Interviewer: The target is a DsrE family protein from Thermodesulfobium, and its sequence, which may be one domain of the whole, is MAKKAFIALTSGPDNPEKVIGAFIMANAAFAMDYEVTMWLQSGGVFTAVKGMFERITYKDYDPLEIYVKNFIEQGGKFYLCVCASKARNITEKDLVSNAQIVGAGRAMLDISESDLVMFY
The binder is a minibinder of 82 residues, and its starting sequence is GILERYEKELEKIKEEYKNDEFMFFKILMYAMLYIAEAIRELVEEIGRRFGLSEKEKKELAKELLKRARKITKRVFEEYLNQ

Predicted complex (target, then binder):
């Protein structure tokens, strides 16, 4: 049975260092052969939006784009909070692959089934 | 093949950066990205040559990625435990 990591992210362009840090850890989890789900809440929903995550940078860190690209290539899943998405006029057409808008019930089910849980 | 070359490259990276864990992880992540992209390209070529369905291509890609990730984990663990 594959190990699962659940990573919640509540920041987006408002805190680029936190966002990049969360994706660094997501990629480290892939390097340790976890399946990884990103739960995106508040401004974090922007990290799965095409055209938005490419612009998130912080000082000398590698751009978020490379971490998100690898997250997608490794089969990572994005779950976007429905309320946060509606508040920002984000719909499924705006999103990268393997992203879907869901409610807190899906998040809690995934947390309950995860071997590792991290909140950013 | 592609996975054998990937393994050889990771072994080189492990030795080259044995004293620089931050740089090792960064380069490991780039290597993971490139092998995932290379697998996708290979699967599309095999699919064109042998007439694979989209389902068959997805299954082949998934299996190759699974093997690549096993290699990645082994090398990463060896690096961290040296």
Every effect discussed here is computed, read from how a structure prediction model scores the interface, and none of it is measured. Trial 1 is K26R/E77L. What happens?

Designer: The pair is predicted to be advantageous, so both substitutions enter the working design. Position 26, on the binder's second helix, keeps its salt bridge with the target's Asp62, a loop residue, because arginine carries the same positive charge as lysine. Position 77, on the third helix, touches the target's Met32 before and after. Leucine probably suits that greasy neighbour better than a charged glutamate does, though the two changes are not tested apart.

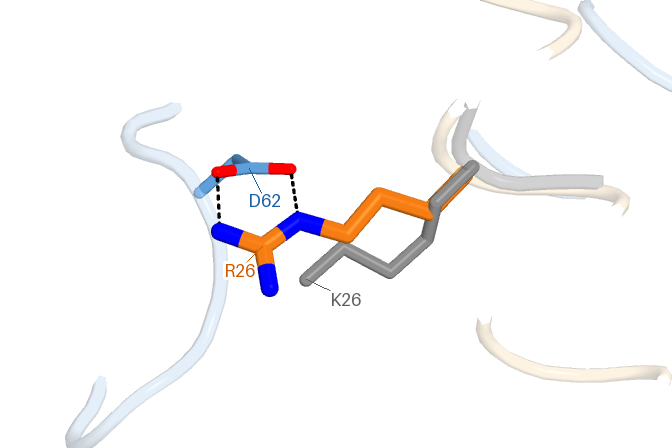
K26R beside the target's Asp62, with the old side chain in gray, the new one in orange and the target in blue. Each close-up shows one of several predicted models, with close polar atoms joined by dashes; the description keeps to bonds found in a majority of the models.

Interviewer: Trial 2 is Y30F/L33A/R69K, on that working design. How does it compare?

Designer: It is a much poorer predicted binder, and the working design stands. Until now the binder's Tyr30 hydrogen-bonds to Asp62 and lies against Ile66, Leu33 covers Ile66, Lys69, Asn70 and Glu73, and Arg69 on helix 3 pairs with Asp33 and hydrogen-bonds to the backbone of Tyr34. With the changes, the model no longer places the binder with confidence, so no new contacts can be read. Phenylalanine lacks tyrosine's hydroxyl and alanine is much smaller than leucine, so lost contact is a likely cause, but the blame can't be divided.

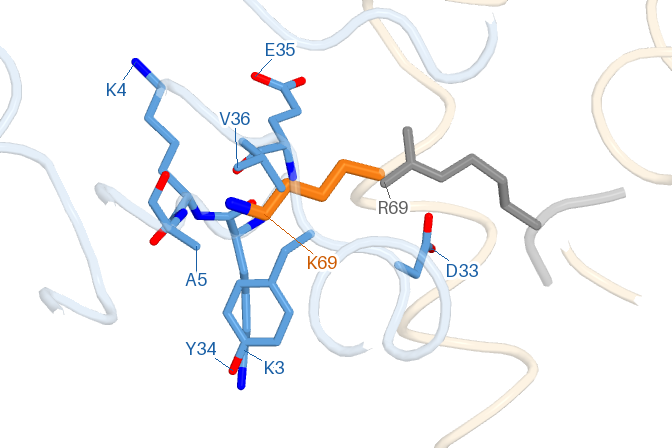
R69K, laid onto the earlier pose, near the target's Asp33 and Tyr34.

Interviewer: Trial 3 is M32Q/R69E/F76M. What does the prediction say?

Designer: The modelled interaction gets much weaker, and nothing is carried forward. In the working design, the binder's Met32 sits in the middle of helix 2 against the target's Phe30, Ala31 and Gln74, and its backbone also hydrogen-bonds to Gln74. Phe76, on helix 3, covers Ala31 and the target's Met32. The variant's placement is too uncertain to show what replaces these. One plain suspect is R69E, which puts a negative charge where Arg69 was paired with the negative Asp33.

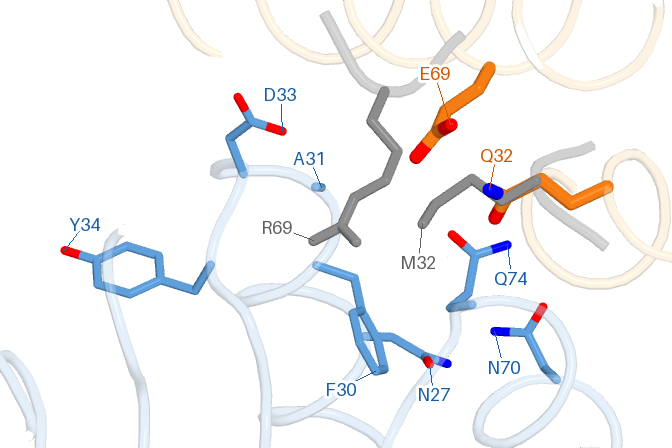
M32Q and R69E near the target's Phe30, Ala31, Asp33 and Gln74.

Interviewer: Trial 4 is M32Q/L33Q/K70R. And here?

Designer: This one falls far behind in the prediction, so the working design is unchanged. Two neighbouring greasy residues on helix 2 become polar glutamines: Met32, which rests on Phe30, Ala31 and Gln74, and Leu33, which rests on Ile66, Lys69, Asn70 and Glu73. Lys70 had only a marginal contact with Asp33, and arginine keeps its charge. The binder's position is again unsure. The loss of greasy surface at 32 and 33 is the likelier reason, as an inference.

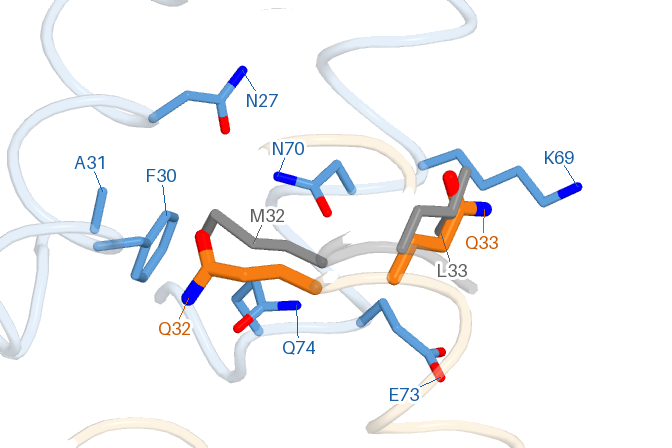
M32Q and L33Q near the target's Phe30, Ile66's neighbours Lys69 and Asn70, and Gln74.

Interviewer: Trial 5 is M29Q/Y30R/M32F. Does it hold up?

Designer: No, it is predicted to be severely damaging and is set aside. Met29 is the residue that nestles among the target's Asn27, Ile66, Tyr67 and Asn70, and glutamine is a more polar fit for that spot. Arginine at 30 could in principle attract Asp62, and phenylalanine at 32 stays greasy while being bulkier than methionine. Since the model settles on no reliable placement, the three can't be told apart.

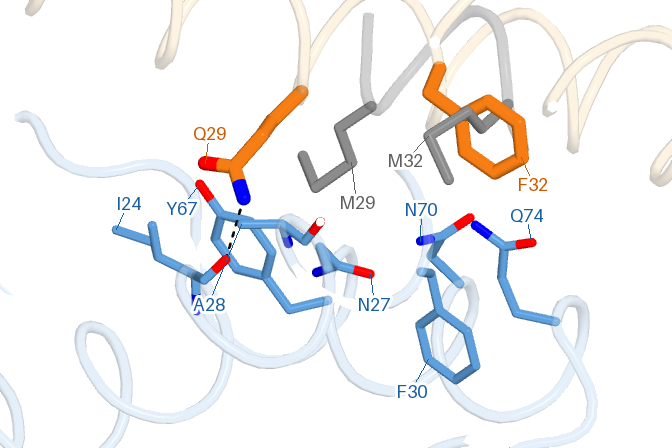
M29Q and M32F near the target's Asn27, Phe30, Tyr67 and Gln74.

Interviewer: Trial 6 is L28F/M32S. What is the outcome?

Designer: A much poorer predicted binder, and neither substitution is kept. Leu28 has only a faint contact with Ala31, so little is known to be at stake there. Met32 has far more to lose: serine is small and polar, and is unlikely to cover Phe30, Ala31 and Gln74 as methionine does. That is an inference, because the variant's own contacts can't be read with confidence.

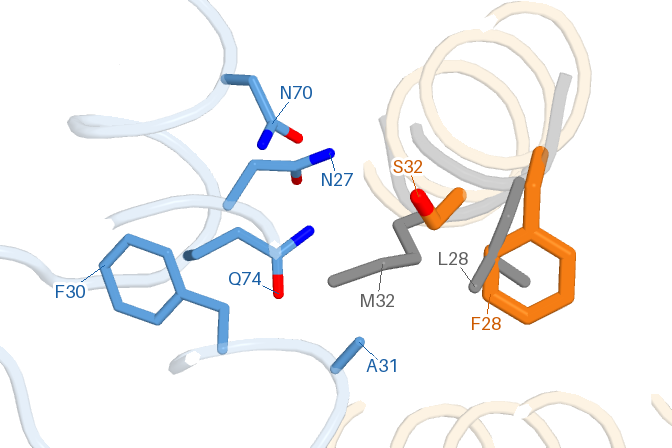
L28F and M32S near the target's Phe30, Ala31 and Gln74.

Interviewer: Trial 7 is M29K/F76M. How does it fare?

Designer: It comes out far behind in the prediction, and the working design stays put. Lysine brings a positive charge to position 29, where methionine was lying against Asn27, Ile66, Tyr67 and Asn70. At 76, methionine replaces an aromatic ring that covers Ala31 and the target's Met32, but remains greasy. The charge at 29 looks the more likely problem, though with no dependable placement that stays a guess.

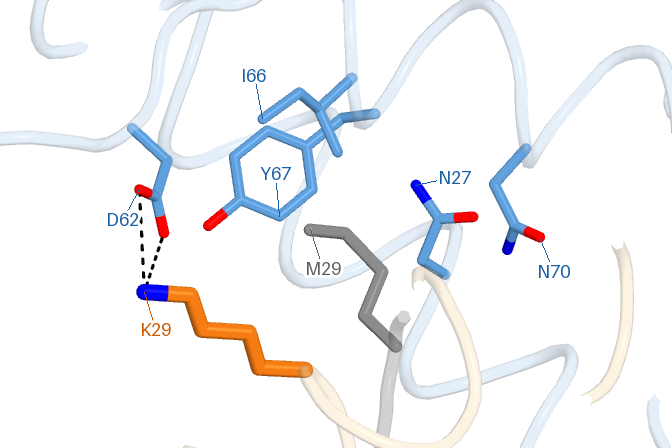
M29K near the target's Asn27, Ile66, Tyr67 and Asn70.

Interviewer: Trial 8 is R26Q/A36R/R40D. What changes?

Designer: The modelled interaction gets much weaker, and all three are dropped. Before the change, Arg26 pairs with Asp62 and Arg40, further along helix 2, pairs with Glu73, while Ala36 lies against Glu73. Glutamine has no charge to offer Asp62, and aspartate sets a negative charge where Glu73 had a positive partner. A new arginine at 36 evidently doesn't make up for this. Losing charge pairing is a reasonable inference, but the model gives no firm pose to confirm it.

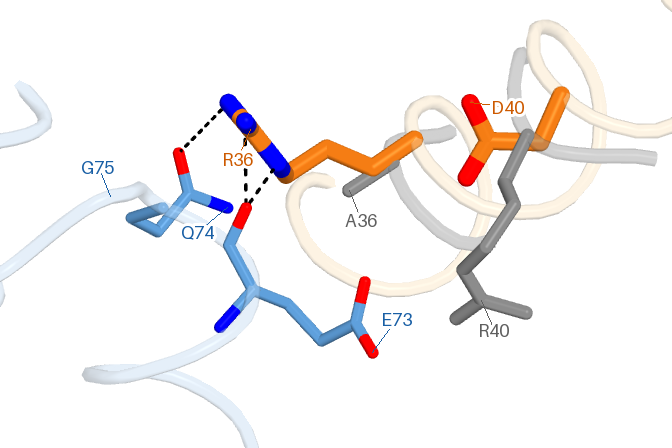
A36R and R40D near the target's Glu73 and Gln74.

Interviewer: Trial 9 is R26F/L33E. And the result?

Designer: It is predicted to be heavily damaging, so the working design goes on as before. Phenylalanine at 26 can't keep the salt bridge with Asp62. Glutamate at 33 replaces a greasy leucine with a negative charge in a neighbourhood that includes the negative Glu73, although Lys69 is close as well. Either change could plausibly hurt, and the uncertain placement doesn't say which does.

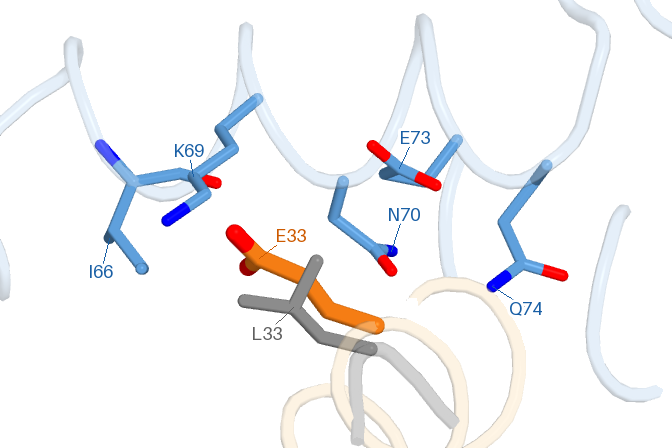
L33E, laid onto the earlier pose, near the target's Ile66, Lys69, Asn70 and Glu73.

Interviewer: Trial 10 is E37D/F76R. Where does it land?

Designer: Far behind the working design in the prediction, which therefore stays. Glu37, on helix 2, forms a salt bridge with Lys69, and aspartate keeps the charge on a shorter side chain. Phe76 is the bigger change in character: arginine is charged, while the target's surface there is Ala31 and Met32, both greasy. That mismatch is the likely reason, even though the binder can't be placed reliably.

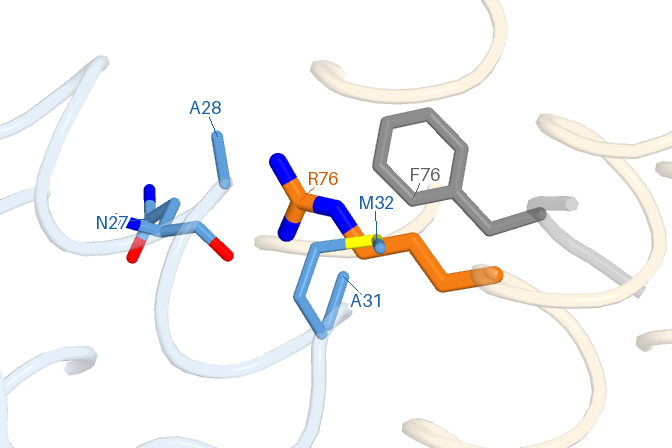
F76R near the target's Ala31 and Met32.

Interviewer: Trial 11 is E37D/F76Y. Same change at 37, different one at 76. What now?

Designer: It is a poorer predicted binder, so neither is adopted, but the drop is smaller than with F76R. Since E37D is common to both, the comparison favors tyrosine over arginine at 76. Tyr76 still covers Ala31 and Met32, as an aromatic side chain might. Asp37, however, loses the salt bridge with Lys69 and sits near the like-charged Glu73, which may explain the shortfall. The binder's Tyr30 also loses its contacts with Asp62.

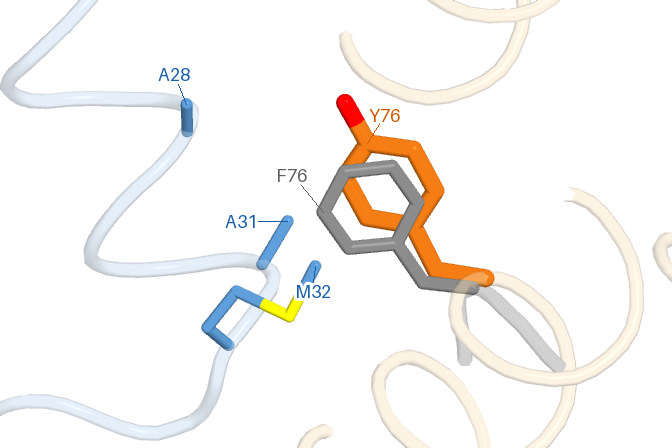
F76Y near the target's Ala31 and Met32.

Interviewer: Trial 12 is L33I/E37D. Does it do any better?

Designer: It comes out behind in the prediction, and the working design remains. Isoleucine, greasy like leucine but differently branched, still touches Ile66 and Asn70 but no longer Lys69 or Glu73. Asp37 again gives up Lys69 and ends near Glu73. Elsewhere, Tyr30 loses Asp62 and the backbone hydrogen bond from the binder's Met32 to Gln74 disappears. Reduced contact at 33 and the lost charge pair are both candidates.

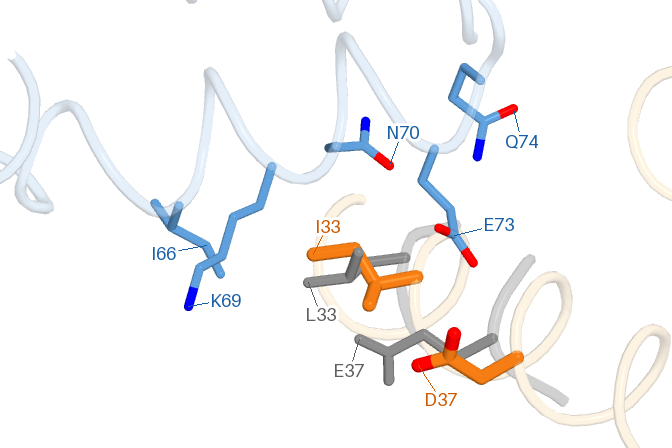
L33I and E37D near the target's Ile66, Lys69, Asn70 and Glu73.

Interviewer: Trial 13 is F25M/Y34E/E37R. What is predicted?

Designer: The modelled interaction gets stronger, and all three substitutions join the working design. Met25, near the start of helix 2, still touches Ala28 but no longer Asn27. Position 34 has no steady contact with the target either way. Arg37 trades the salt bridge with Lys69 for contact with Glu73, and a positive charge plausibly suits that negative residue. Which of the three matters most is not shown.

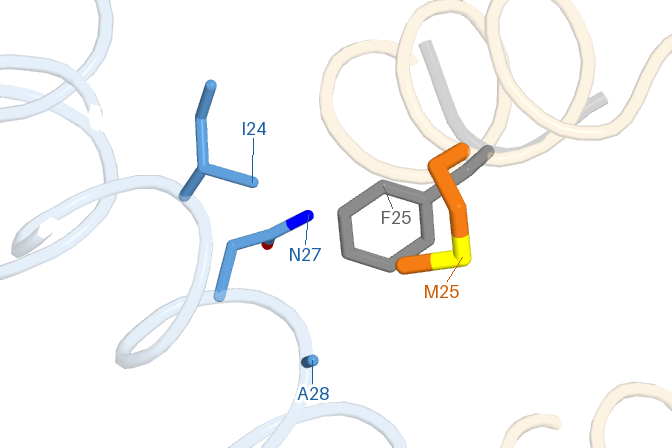
F25M near the target's Asn27 and Ala28.

Interviewer: Trial 14 is L33F/A36R/T72A, on the updated working design. How does it go?

Designer: It is predicted to be damaging, and none of it is kept. That is not obvious from position 36, where the new arginine forms a salt bridge with Glu73 and hydrogen-bonds to its backbone. The losses are spread out: Phe33 no longer touches Ile66, nor does Met29, Arg37 leaves Glu73, and Ala72 on helix 3 only grazes Ala31. Perhaps the larger side chains cost more contact than they bring.

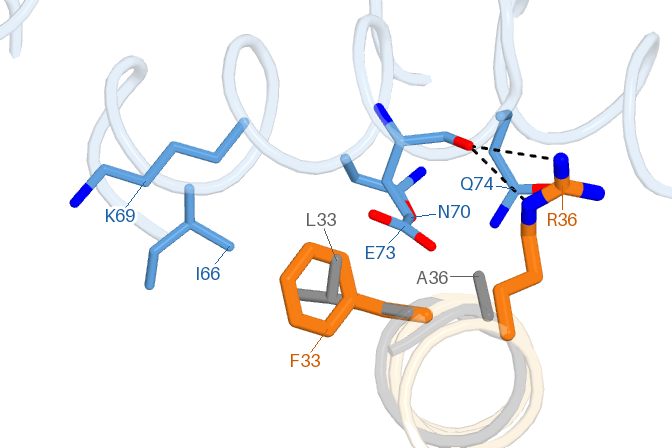
L33F and A36R near the target's Ile66, Asn70, Glu73 and Gln74.

Interviewer: Trial 15 is R26Y/Y30Q/M32G. What comes of it?

Designer: A far poorer predicted binder, so the working design holds. Tyrosine can't replace Arg26's salt bridge with Asp62, and glutamine gives up the aromatic ring that Tyr30 lays against Ile66. Glycine has no side chain at all to cover Phe30, Ala31 and Gln74. Any of these could contribute. With no trustworthy placement, the share of each stays open.

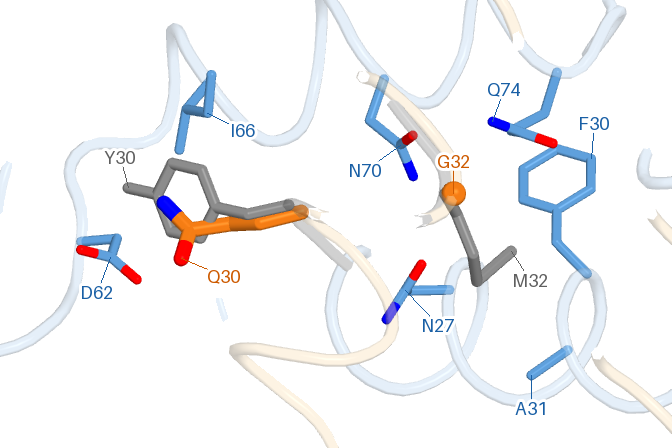
Y30Q and M32G, laid onto the earlier pose, near the target's Phe30, Asp62, Ile66 and Gln74.

Interviewer: Trial 16 is E16K/A36G/L65M. Is it an improvement?

Designer: Yes, it comes out ahead in the prediction, and all three are carried forward. Lys16, on helix 1, has no steady target contact, and Met65, on helix 3, only brushes Gln74. Gly36 has less contact with Glu73 than alanine had. What appears instead are backbone hydrogen bonds from Leu33 to Asn70 and from Arg37 to Glu73. They may account for the gain, but the contacts don't say which substitution brings them.

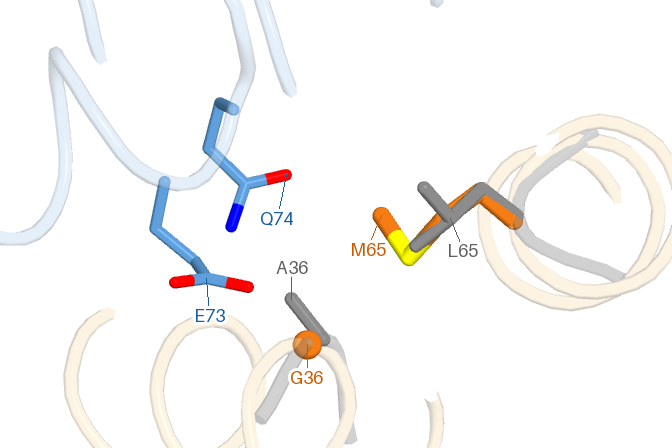
A36G and L65M near the target's Glu73 and Gln74.

Interviewer: Trial 17 is F22Y/L33F/R40F. What does the model make of it?

Designer: The modelled interaction gets weaker, and the working design stays as it is. Position 22 has only slight contact with the target before and after. Phe33 actually does well locally, keeping Asn70 and Glu73 and adding Lys69. At 40, phenylalanine has no steady contact, whereas arginine paired with Glu73. Arg37 picks up a salt bridge with Glu73, yet that evidently isn't enough. The lost charge pair at 40 is the likeliest reason, as an inference.

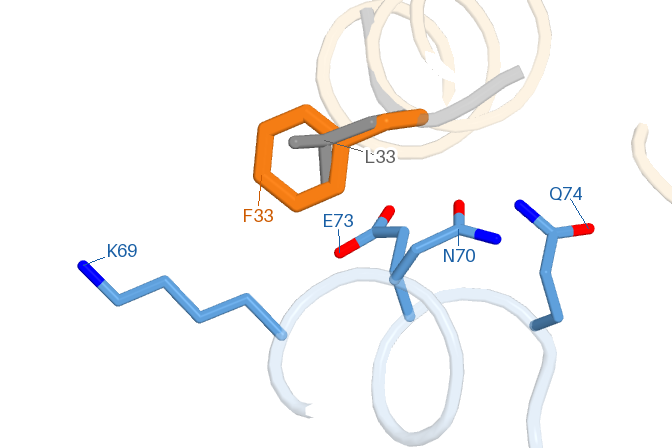
L33F near the target's Lys69, Asn70 and Glu73.

Interviewer: Trial 18 is I2L/I35G. What is the verdict?

Designer: This pair is a better predicted binder, and both substitutions are kept. Neither position, 2 on helix 1 or 35 on helix 2, has steady contact with the target before or after. The only shift recorded is that Leu33 regains contact with Lys69. That is little to go on, so the contacts don't really explain the gain.

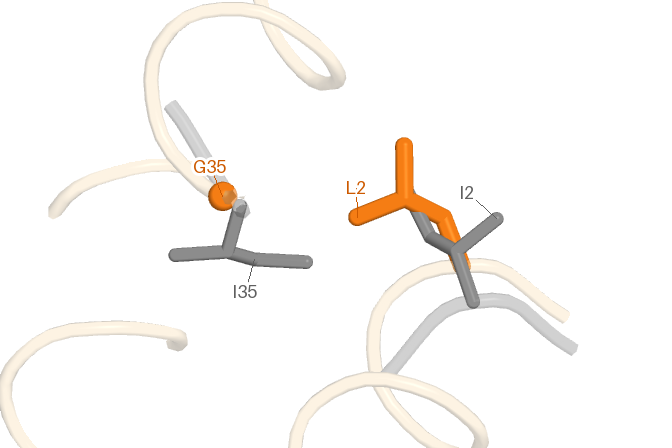
I2L and I35G, with no target residue close enough to be drawn.

Interviewer: Which design is best overall, then?

Designer: The working design as it stands after I2L/I35G, which is predicted to bind far better than the start. It carries K26R, E77L, F25M, Y34E, E37R, E16K, A36G, L65M, I2L and I35G, and its sequence is GLLERYEKELEKIKEKYKNDEFMFMRILMYAMLEGGRAIRELVEEIGRRFGLSEKEKKELAKELMKRARKITKRVFLEYLNQ

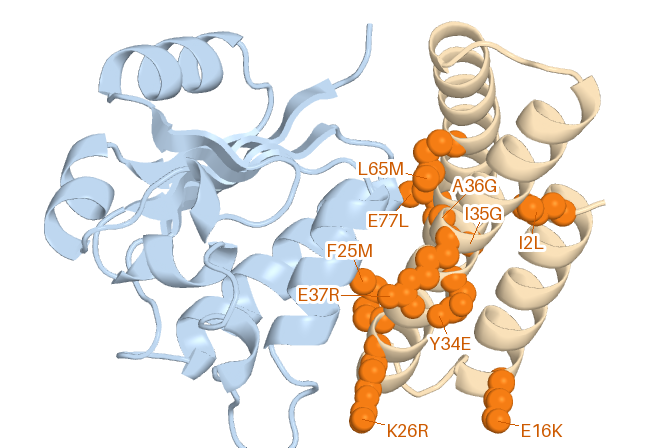
The whole final complex, with the target in pale blue, the binder in pale orange and the side chains that differ from the start as orange spheres.

Interviewer: What does this target want from a binder?

Designer: The predictions favor a greasy core on helix 2, ringed by positive charges. Methionine at 29 and 32 and leucine at 33 cover the surface around Phe30, Ile66, Asn70 and Gln74. Every replacement tried at these three positions comes out behind, polar or greasy, but always alongside other changes, so the cost of each is uncertain. On helix 3, an aromatic residue at 76 suits Ala31 and Met32. Arginine there looks worse than tyrosine, and phenylalanine remains the choice. Leucine at 77 also fits Met32.

Around that core, arginine is favored at 26 for Asp62, at 40 for Glu73 and at 69 for Asp33, and the designs that replace any of these arginines all fall behind. Tyrosine at 30 serves both Asp62 and Ile66. Arginine at 37 arrives with a predicted gain, while aspartate there appears only in weaker designs. Position 36 seems to prefer a small residue: glycine comes in with a gain, and arginine appears only in losing combinations, despite its salt bridge in one of them.

What to avoid, then, is negative charge facing Asp33, Asp62 or Glu73, and polar or charged side chains in the greasy core. Some gains also come with changes that hardly touch the target, so contacts alone don't tell the whole story.